The starting design is a 112-residue nanobody set against a largely helical face of its target, an anti-sigma factor antagonist from Streptomycetaceae. None of these binders has been made or tested: structures and outcomes alike are computed.

Target sequence: MVIQGASGYGNGDADGQRFSVSVRPGVETVVVALSGELDHDTAAPLRDALEEAVSSGARRVLADCTGLSFCDSTGLNALLQARLAAEGTGARLELAALQPVVARMFQIAGADEVFRTYESLDEALAQD

Starting nanobody: EVQLVESGGGLVQAGGSLRLSCVASGITIGMEIGAWYRQPPGNERDWVATIVGDITLYADSVKGRFTVSRDNAKNTLYLQMNSLEPEDTATYYCWDFSAAIWGQGTLVTVSS

Predicted complex (target, then binder):
Amino acid sequence: MVIQGASGYGNGDADGQRFSVSVRPGVETVVVALSGELDHDTAAPLRDALEEAVSSGARRVLADCTGLSFCDSTGLNALLQARLAAEGTGARLELAALQPVVARMFQIAGADEVFRTYESLDEALAQD
Amino acid sequence: EVQLVESGGGLVQAGGSLRLSCVASGITIGMEIGAWYRQPPGNERDWVATIVGDITLYADSVKGRFTVSRDNAKNTLYLQMNSLEPEDTATYYCWDFSAAIWGQGTLVTVSS
Repeated sequence: MVIQGASGYGNGDADGQRFSVSVRPGVETVVVALSGELDHDTAAPLRDALEEAVSSGARRVLADCTGLSFCDSTGLNALLQARLAAEGTGARLELAALQPVVARMFQIAGADEVFRTYESLDEALAQD
Repeated sequence: EVQLVESGGGLVQAGGSLRLSCVASGITIGMEIGAWYRQPPGNERDWVATIVGDITLYADSVKGRFTVSRDNAKNTLYLQMNSLEPEDTATYYCWDFSAAIWGQGTLVTVSS
């Protein structure tokens, strides 16, 4: 058993987590909420959550990026690889609520042309 | 001081090919993500292609005709442009995401 961020270590920073993911399960749509900084060192929880969402039979995986405060080129590559993996099983990976800094980086890289994105999670959930 | 220098532009007939190069200087190998844009005369700068690690992305208007690649040993990003059309006429710019800078551009003119 790995216990990370056991209480008291470094007050608030003791968790050492710069990135976390939480999953809201569903039959057709699984929501994966991203929080923190996504890069090479932190991409494993994202990959794990997306693999589980796809294996659960979800046809749509929706990444809620409200809490995604940072994404560098390695983080973008991890998201692009996850998109390809989902498509390989017939699922779609879509993004919602990108923060302006991350959205700008995605726009310059042309990623906004390959991901379906929504301005808010509510808008994304209103779509079929 | 960091610089990106595009080259390889010129005048070419429709249906022809050109290979653009973007050489980075003043930085170590760091074009982990690099992009090509183009600015047609009198228009805004449009995204053309991006390379992110081992993934390449293309604007719909150039898919199948253009190929982005890089040679990290030479600090160089490439754009191979085939089956050129007059609508591809533009100044082509490269962008390096690690340094967050543009090059000065290289003009491509495709005549019919």

Numbering runs sequentially along each chain, without an antibody scheme. The binder's CDR1 meets target S73 through E32 and I33, while its CDR2 lays V52, D54, I55 and L57 along the target helix bearing N77, L80 and Q81. A second target patch, around I108 and A109, accepts contact from binder W95 and F97 in CDR3, and its backbone hydrogen-bonds to binder Y37, W47 and T50. Each variant is compared with the baseline, the best design so far.

Introduced into this binder, V52→R + I55→M is predicted to be a large setback for binding. In the baseline, binder V52 and I55 nestle against the helix around target L80, but the variant has no reliable placement. A long, charged arginine may not fit where valine sits, though the methionine could also contribute.

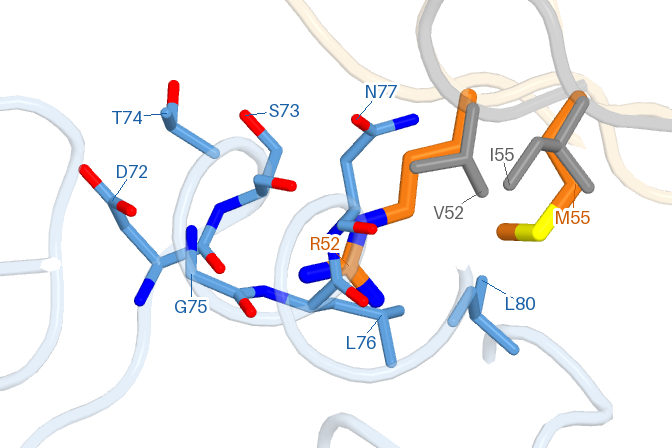
V52→R + I55→M overlaid on the baseline pose, with old side chains gray, new ones orange and target residues, including S73, N77 and L80, blue. The close-ups each come from a single predicted structure, whose polar contacts are dashed; the discussion ignores those that don't recur across predictions.

The I55→K + F97→V change badly hurts predicted binding. Binder I55 normally covers target L80, Q81 and L84, and binder F97 covers target I108 and A109. No trustworthy pose emerges, so we can only infer the cost of adding charge at one nonpolar patch and removing bulk at the other.

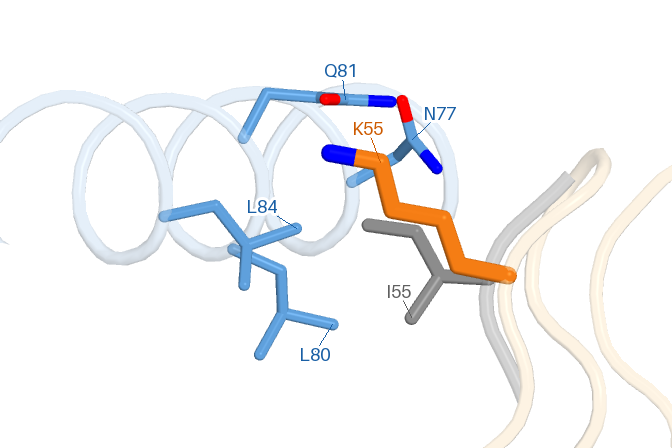
I55→K overlaid on the baseline pose beside target L80, Q81 and L84.

Note on V52→A + I55→F: it greatly weakens predicted affinity for the target. The variant's position is uncertain. Alanine offers target N77 and L80 less surface than valine does, and a rigid ring nearby need not make up the difference: hydrophobic side chains differ in shape.

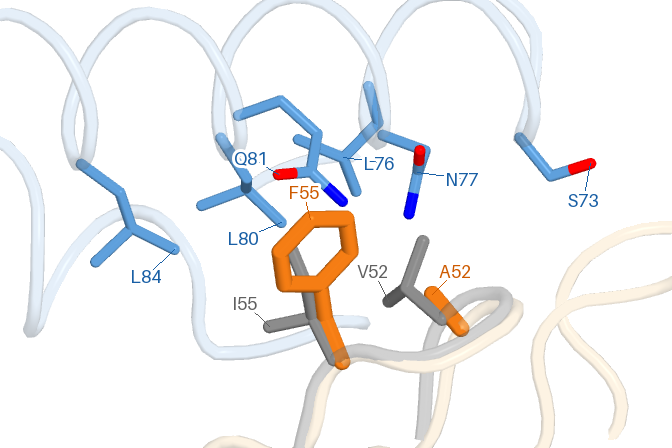
V52→A + I55→F superimposed on the baseline near target N77, L80 and Q81.

In this binder, I55→R + L57→I is a major setback for modelled binding. Both original side chains touch target L80, and their replacements yield no dependable complex. Arginine brings charge to a leucine-rich surface, while isoleucine branches closer to the backbone than leucine; either could spoil the fit.

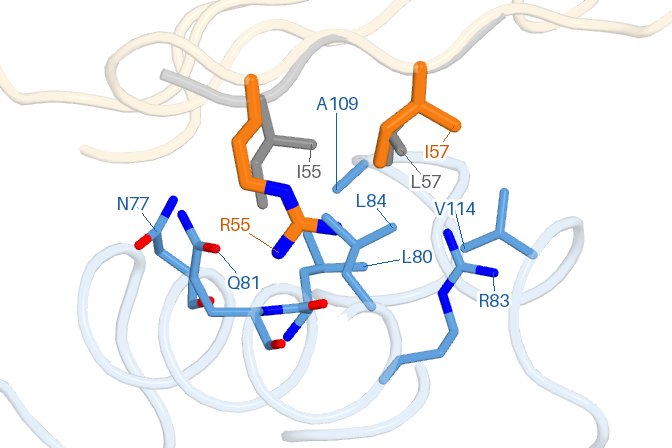
I55→R + L57→I overlaid on the baseline pose near target L80, L84 and V114.

The M31→F + E32→D change greatly helps predicted binding, and both mutations enter the baseline. Binder position 31 has no persistent target contact before or after, and the shorter D32 keeps the hydrogen bond to target S73. Binder V52 gains contact with that serine, while binder F97 leaves target A109. These modest shifts do not explain so large a gain.

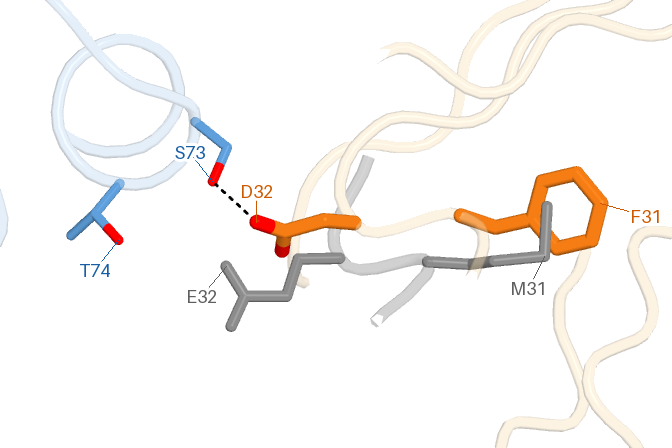
M31→F + E32→D beside target S73 and T74.

Note on I33→L + G53→L: it improves predicted affinity, and the pair is carried forward. Binder residue 33 moves from target S73 to the nonpolar M105 and A109, plausibly better partners for an aliphatic side chain. Binder L53 rests against target N77, which glycine only grazed. Binder Y37 also gains packing with target I108, although binder D32 loses its hydrogen bond.

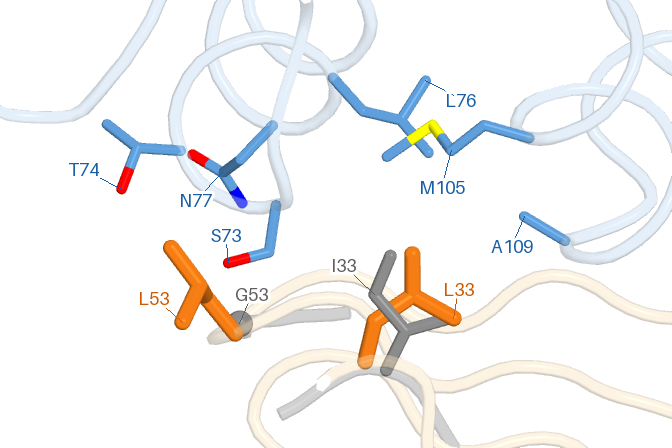
I33→L + G53→L with target S73, N77, M105 and A109.

Introduced into the new baseline, L33→N + I55→V is a large predicted setback. Binder N33 hydrogen-bonds to target S73 but abandons M105 and A109, and the shorter binder V55 no longer reaches target L84. The added polar contact apparently fails to repay the lost hydrophobic packing.

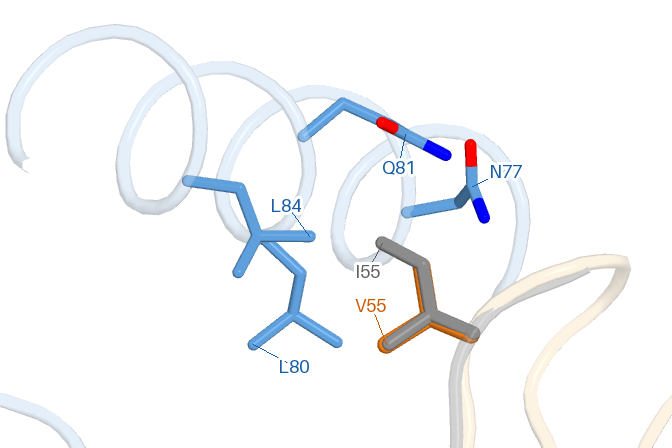
I55→V beside target L80, Q81 and L84.

The D32→E + L33→F change is expected to hurt binding. Binder residue 32 loses its faint touch on target S73. Binder F33 keeps leucine's partners and adds target S73 and L76, but binder V52 loses packing with target L76 and N77. The ring may win its contacts at a neighbour's expense.

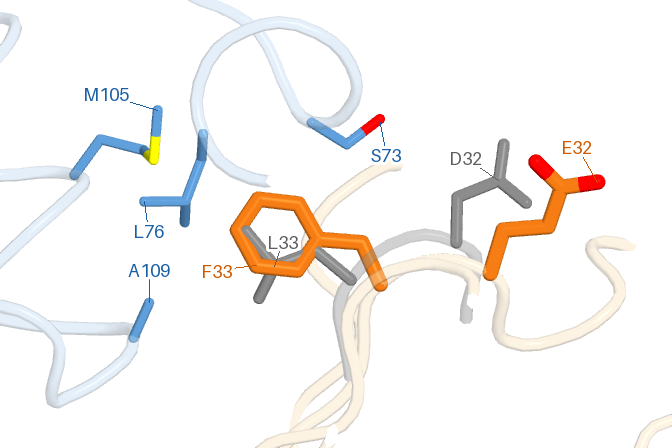
D32→E + L33→F with target S73, L76, M105 and A109.

Note on T50→Q + I55→W: it sharply weakens computed affinity. Binder T50 ordinarily sits against target A109 and hydrogen-bonds to its backbone, while binder I55 lies by target L80. Both replacements are larger, so crowding is plausible, but there is no reliable pose to confirm it.

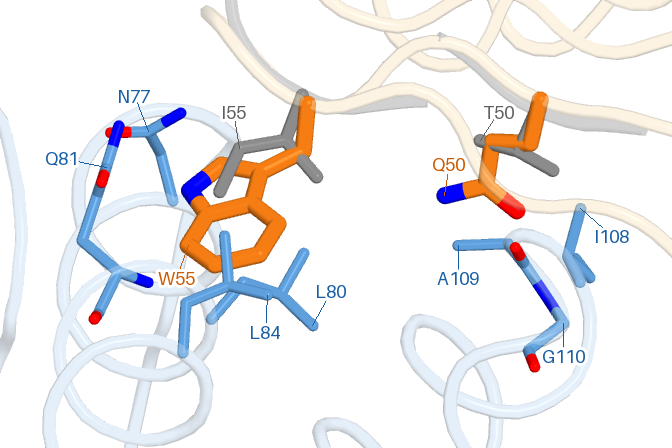
T50→Q + I55→W superimposed on the baseline near target L80, Q81 and A109.

In this binder, L53→Q + A100→D is a predicted improvement, and it becomes the baseline. Binder Q53 stays against target N77 while adding hydrogen bonds to target S73 and T74, whose polarity suits an amide. Binder D100 forms a salt bridge with target R104, where alanine had no lasting contact. Binder L33 and W102 also pick up target L76 and I108, respectively. Either mutation could supply the gain.

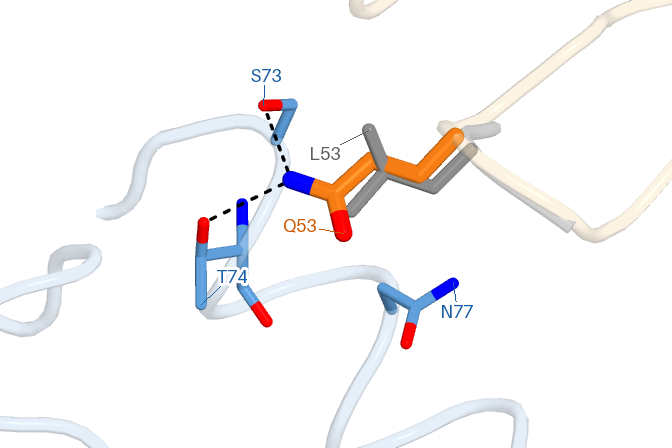
L53→Q beside target S73, T74 and N77.

The L33→Y + T50→I change severely hurts modelled binding, leaving the complex poorly defined. Tyrosine may be too bulky for the space binder L33 fills among target S73, L76, M105 and A109. Isoleucine, meanwhile, lacks the hydroxyl that lets threonine bond to the target backbone.

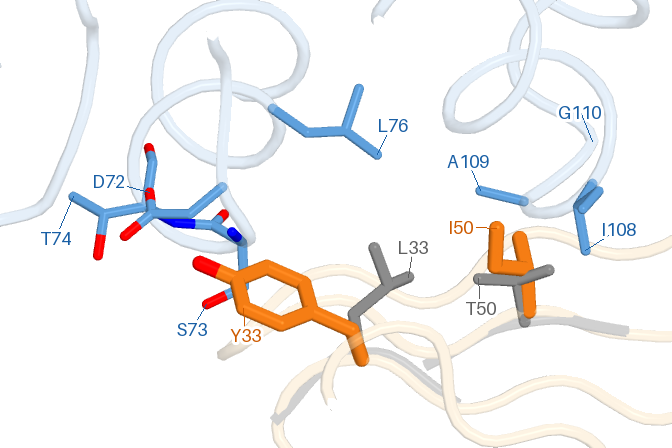
L33→Y + T50→I overlaid on the baseline pose near target S73, L76 and A109.

Note on D32→T + D100→H: it weakens predicted affinity. Binder residue 32 only brushes target S73 in either form, whereas binder H100 gives up the salt bridge to target R104. Losing that charge pair is a likely cause, though binder L33 also slips off target L76 and M105.

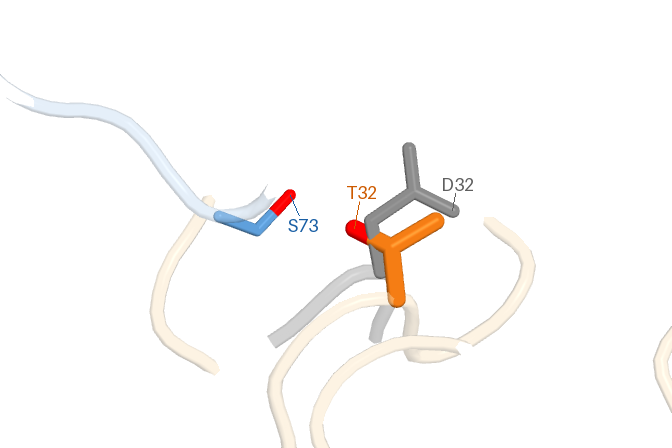
D32→T beside target S73.

Introduced into the baseline, D54→M + W95→P is a large setback for predicted binding. Binder D54 hydrogen-bonds to target N77 and Q81, while methionine merely skims N77. Proline removes the contact between binder W95 and target I108 and may also distort the binder's backbone. Both patches suffer, so we cannot apportion the loss.

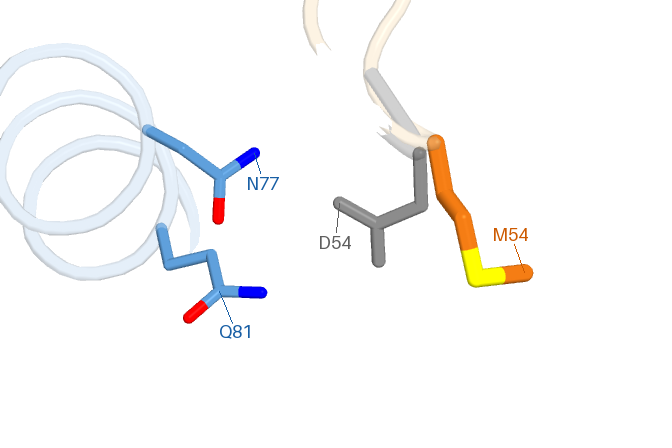
D54→M with target N77 and Q81.

The T50→I + D100→G change is predicted to hurt binding greatly. Binder I50 still touches target A109 but loses the backbone hydrogen bond, and glycine cannot pair with target R104. Binder Q53 also loses its bond to target S73. Packing alone seems a poor substitute for these polar links.

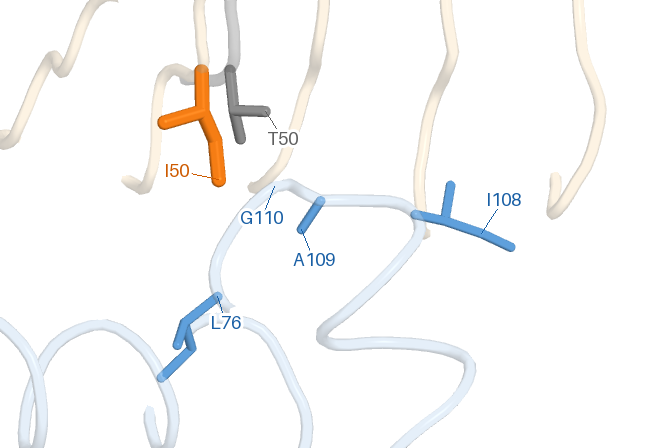
T50→I beside target I108, A109 and G110.

Note on D32→A + D100→Y: it lowers expected affinity. Binder residue 32 remains at the fringe of target S73, while binder Y100 trades the salt bridge for glancing contact with target R104 and I108. This suggests that charge is more useful than size opposite the arginine.

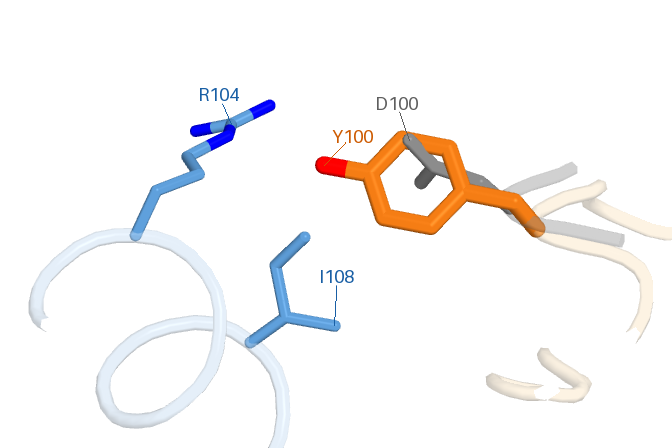
D100→Y with target R104 and I108.

In this binder, L33→I + T50→S is roughly neutral for predicted binding, so the baseline stands. Binder I33 retains target S73 and M105 but not L76 or A109. Binder S50 preserves both the packing and the backbone hydrogen bond at target A109, which points to the hydroxyl as threonine's useful feature.

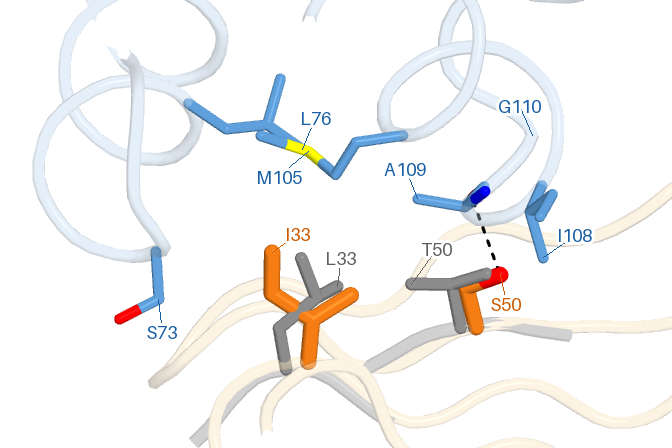
L33→I + T50→S with target S73, L76, M105 and A109.

The Q53→L + S98→D change is about neutral for modelled binding and is not kept. Binder L53 lies against target S73 and N77 without glutamine's hydrogen bonds, and binder position 98 has no stable contact either way. Those bonds appear dispensable, hinting that binder D100 mattered more when it arrived with Q53.

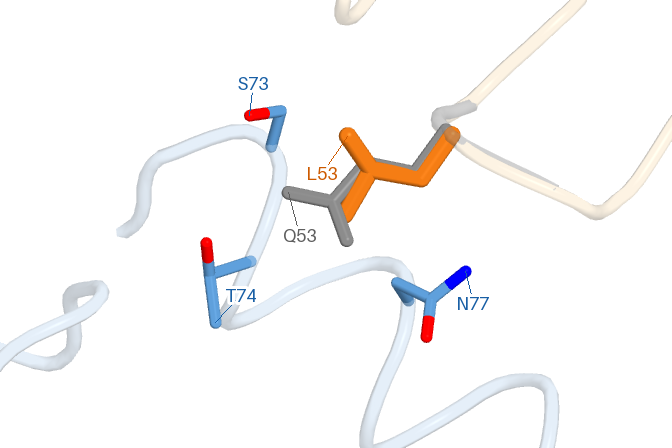
Q53→L beside target S73, T74 and N77.

Note on L33→V + V52→N: it greatly weakens predicted affinity. Binder V33 reaches only target S73, losing L76, M105 and A109. Binder N52 touches target N77 and L80, but loses valine's contacts with target S73 and L76 and its backbone hydrogen bond to N77. A shorter side chain and a more polar one probably leave this area poorly filled.

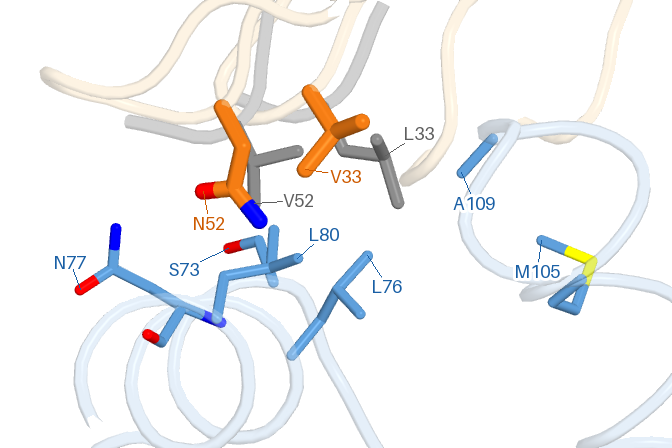
L33→V + V52→N with target S73, L76, N77 and M105.

Introduced into this binder, T50→F + I55→W is a major setback for computed binding. Large rings replace the compact side chains facing target A109, L80 and Q81, and no convincing pose results. Crowding and the missing hydroxyl are both reasonable explanations.

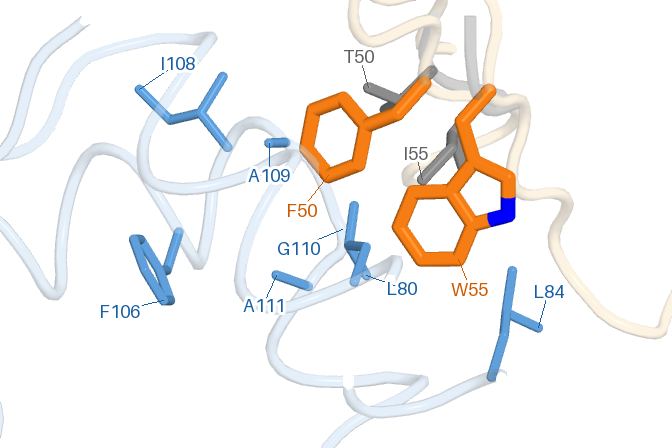
T50→F + I55→W overlaid on the baseline pose near target L80, L84 and A109.

The best design overall carries M31→F + E32→D + I33→L + G53→Q + A100→D and is predicted to bind far better than the start, with a confidently modelled interface.

Final nanobody: EVQLVESGGGLVQAGGSLRLSCVASGITIGFDLGAWYRQPPGNERDWVATIVQDITLYADSVKGRFTVSRDNAKNTLYLQMNSLEPEDTATYYCWDFSADIWGQGTLVTVSS

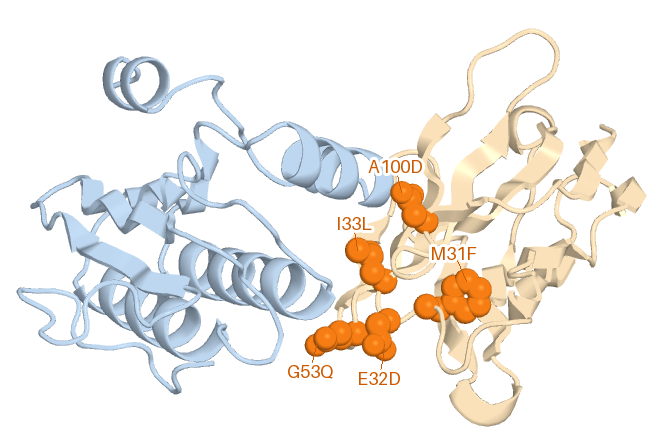
The whole final complex, with the target pale blue, the binder pale orange and side chains that differ from the start as orange spheres.

What does this target want from a binder? The predictions favor closely fitted aliphatic side chains: leucine, or possibly isoleucine, at binder position 33 near target M105, valine at binder 52 against target L76 and N77, and isoleucine and leucine at binder 55 and 57 over target L80. The binder's aromatic Y37, W47, W95, F97 and W102 cover the target patch around M105, I108 and A109, though their individual importance is untested.

Among polar contacts, the predictions favor a small hydroxyl side chain at binder 50 for the backbone of target A109, aspartate at binder 54 for target N77 and Q81, and a negative charge at binder 100 for target R104. Binder 53 appears to accept glutamine or leucine. Binder F31 and D32 are favored as a pair, for reasons their contacts leave unclear.

Because mutations come in pairs, each warning is an inference. The predictions argue against rings or shorter side chains at binder 33, bulk at binder 50, replacing binder V52 or I55, and removing the charge at binder 100. They favor side chains sized to the target's nonpolar patches, with the backbone hydrogen bonds and the salt bridge kept intact.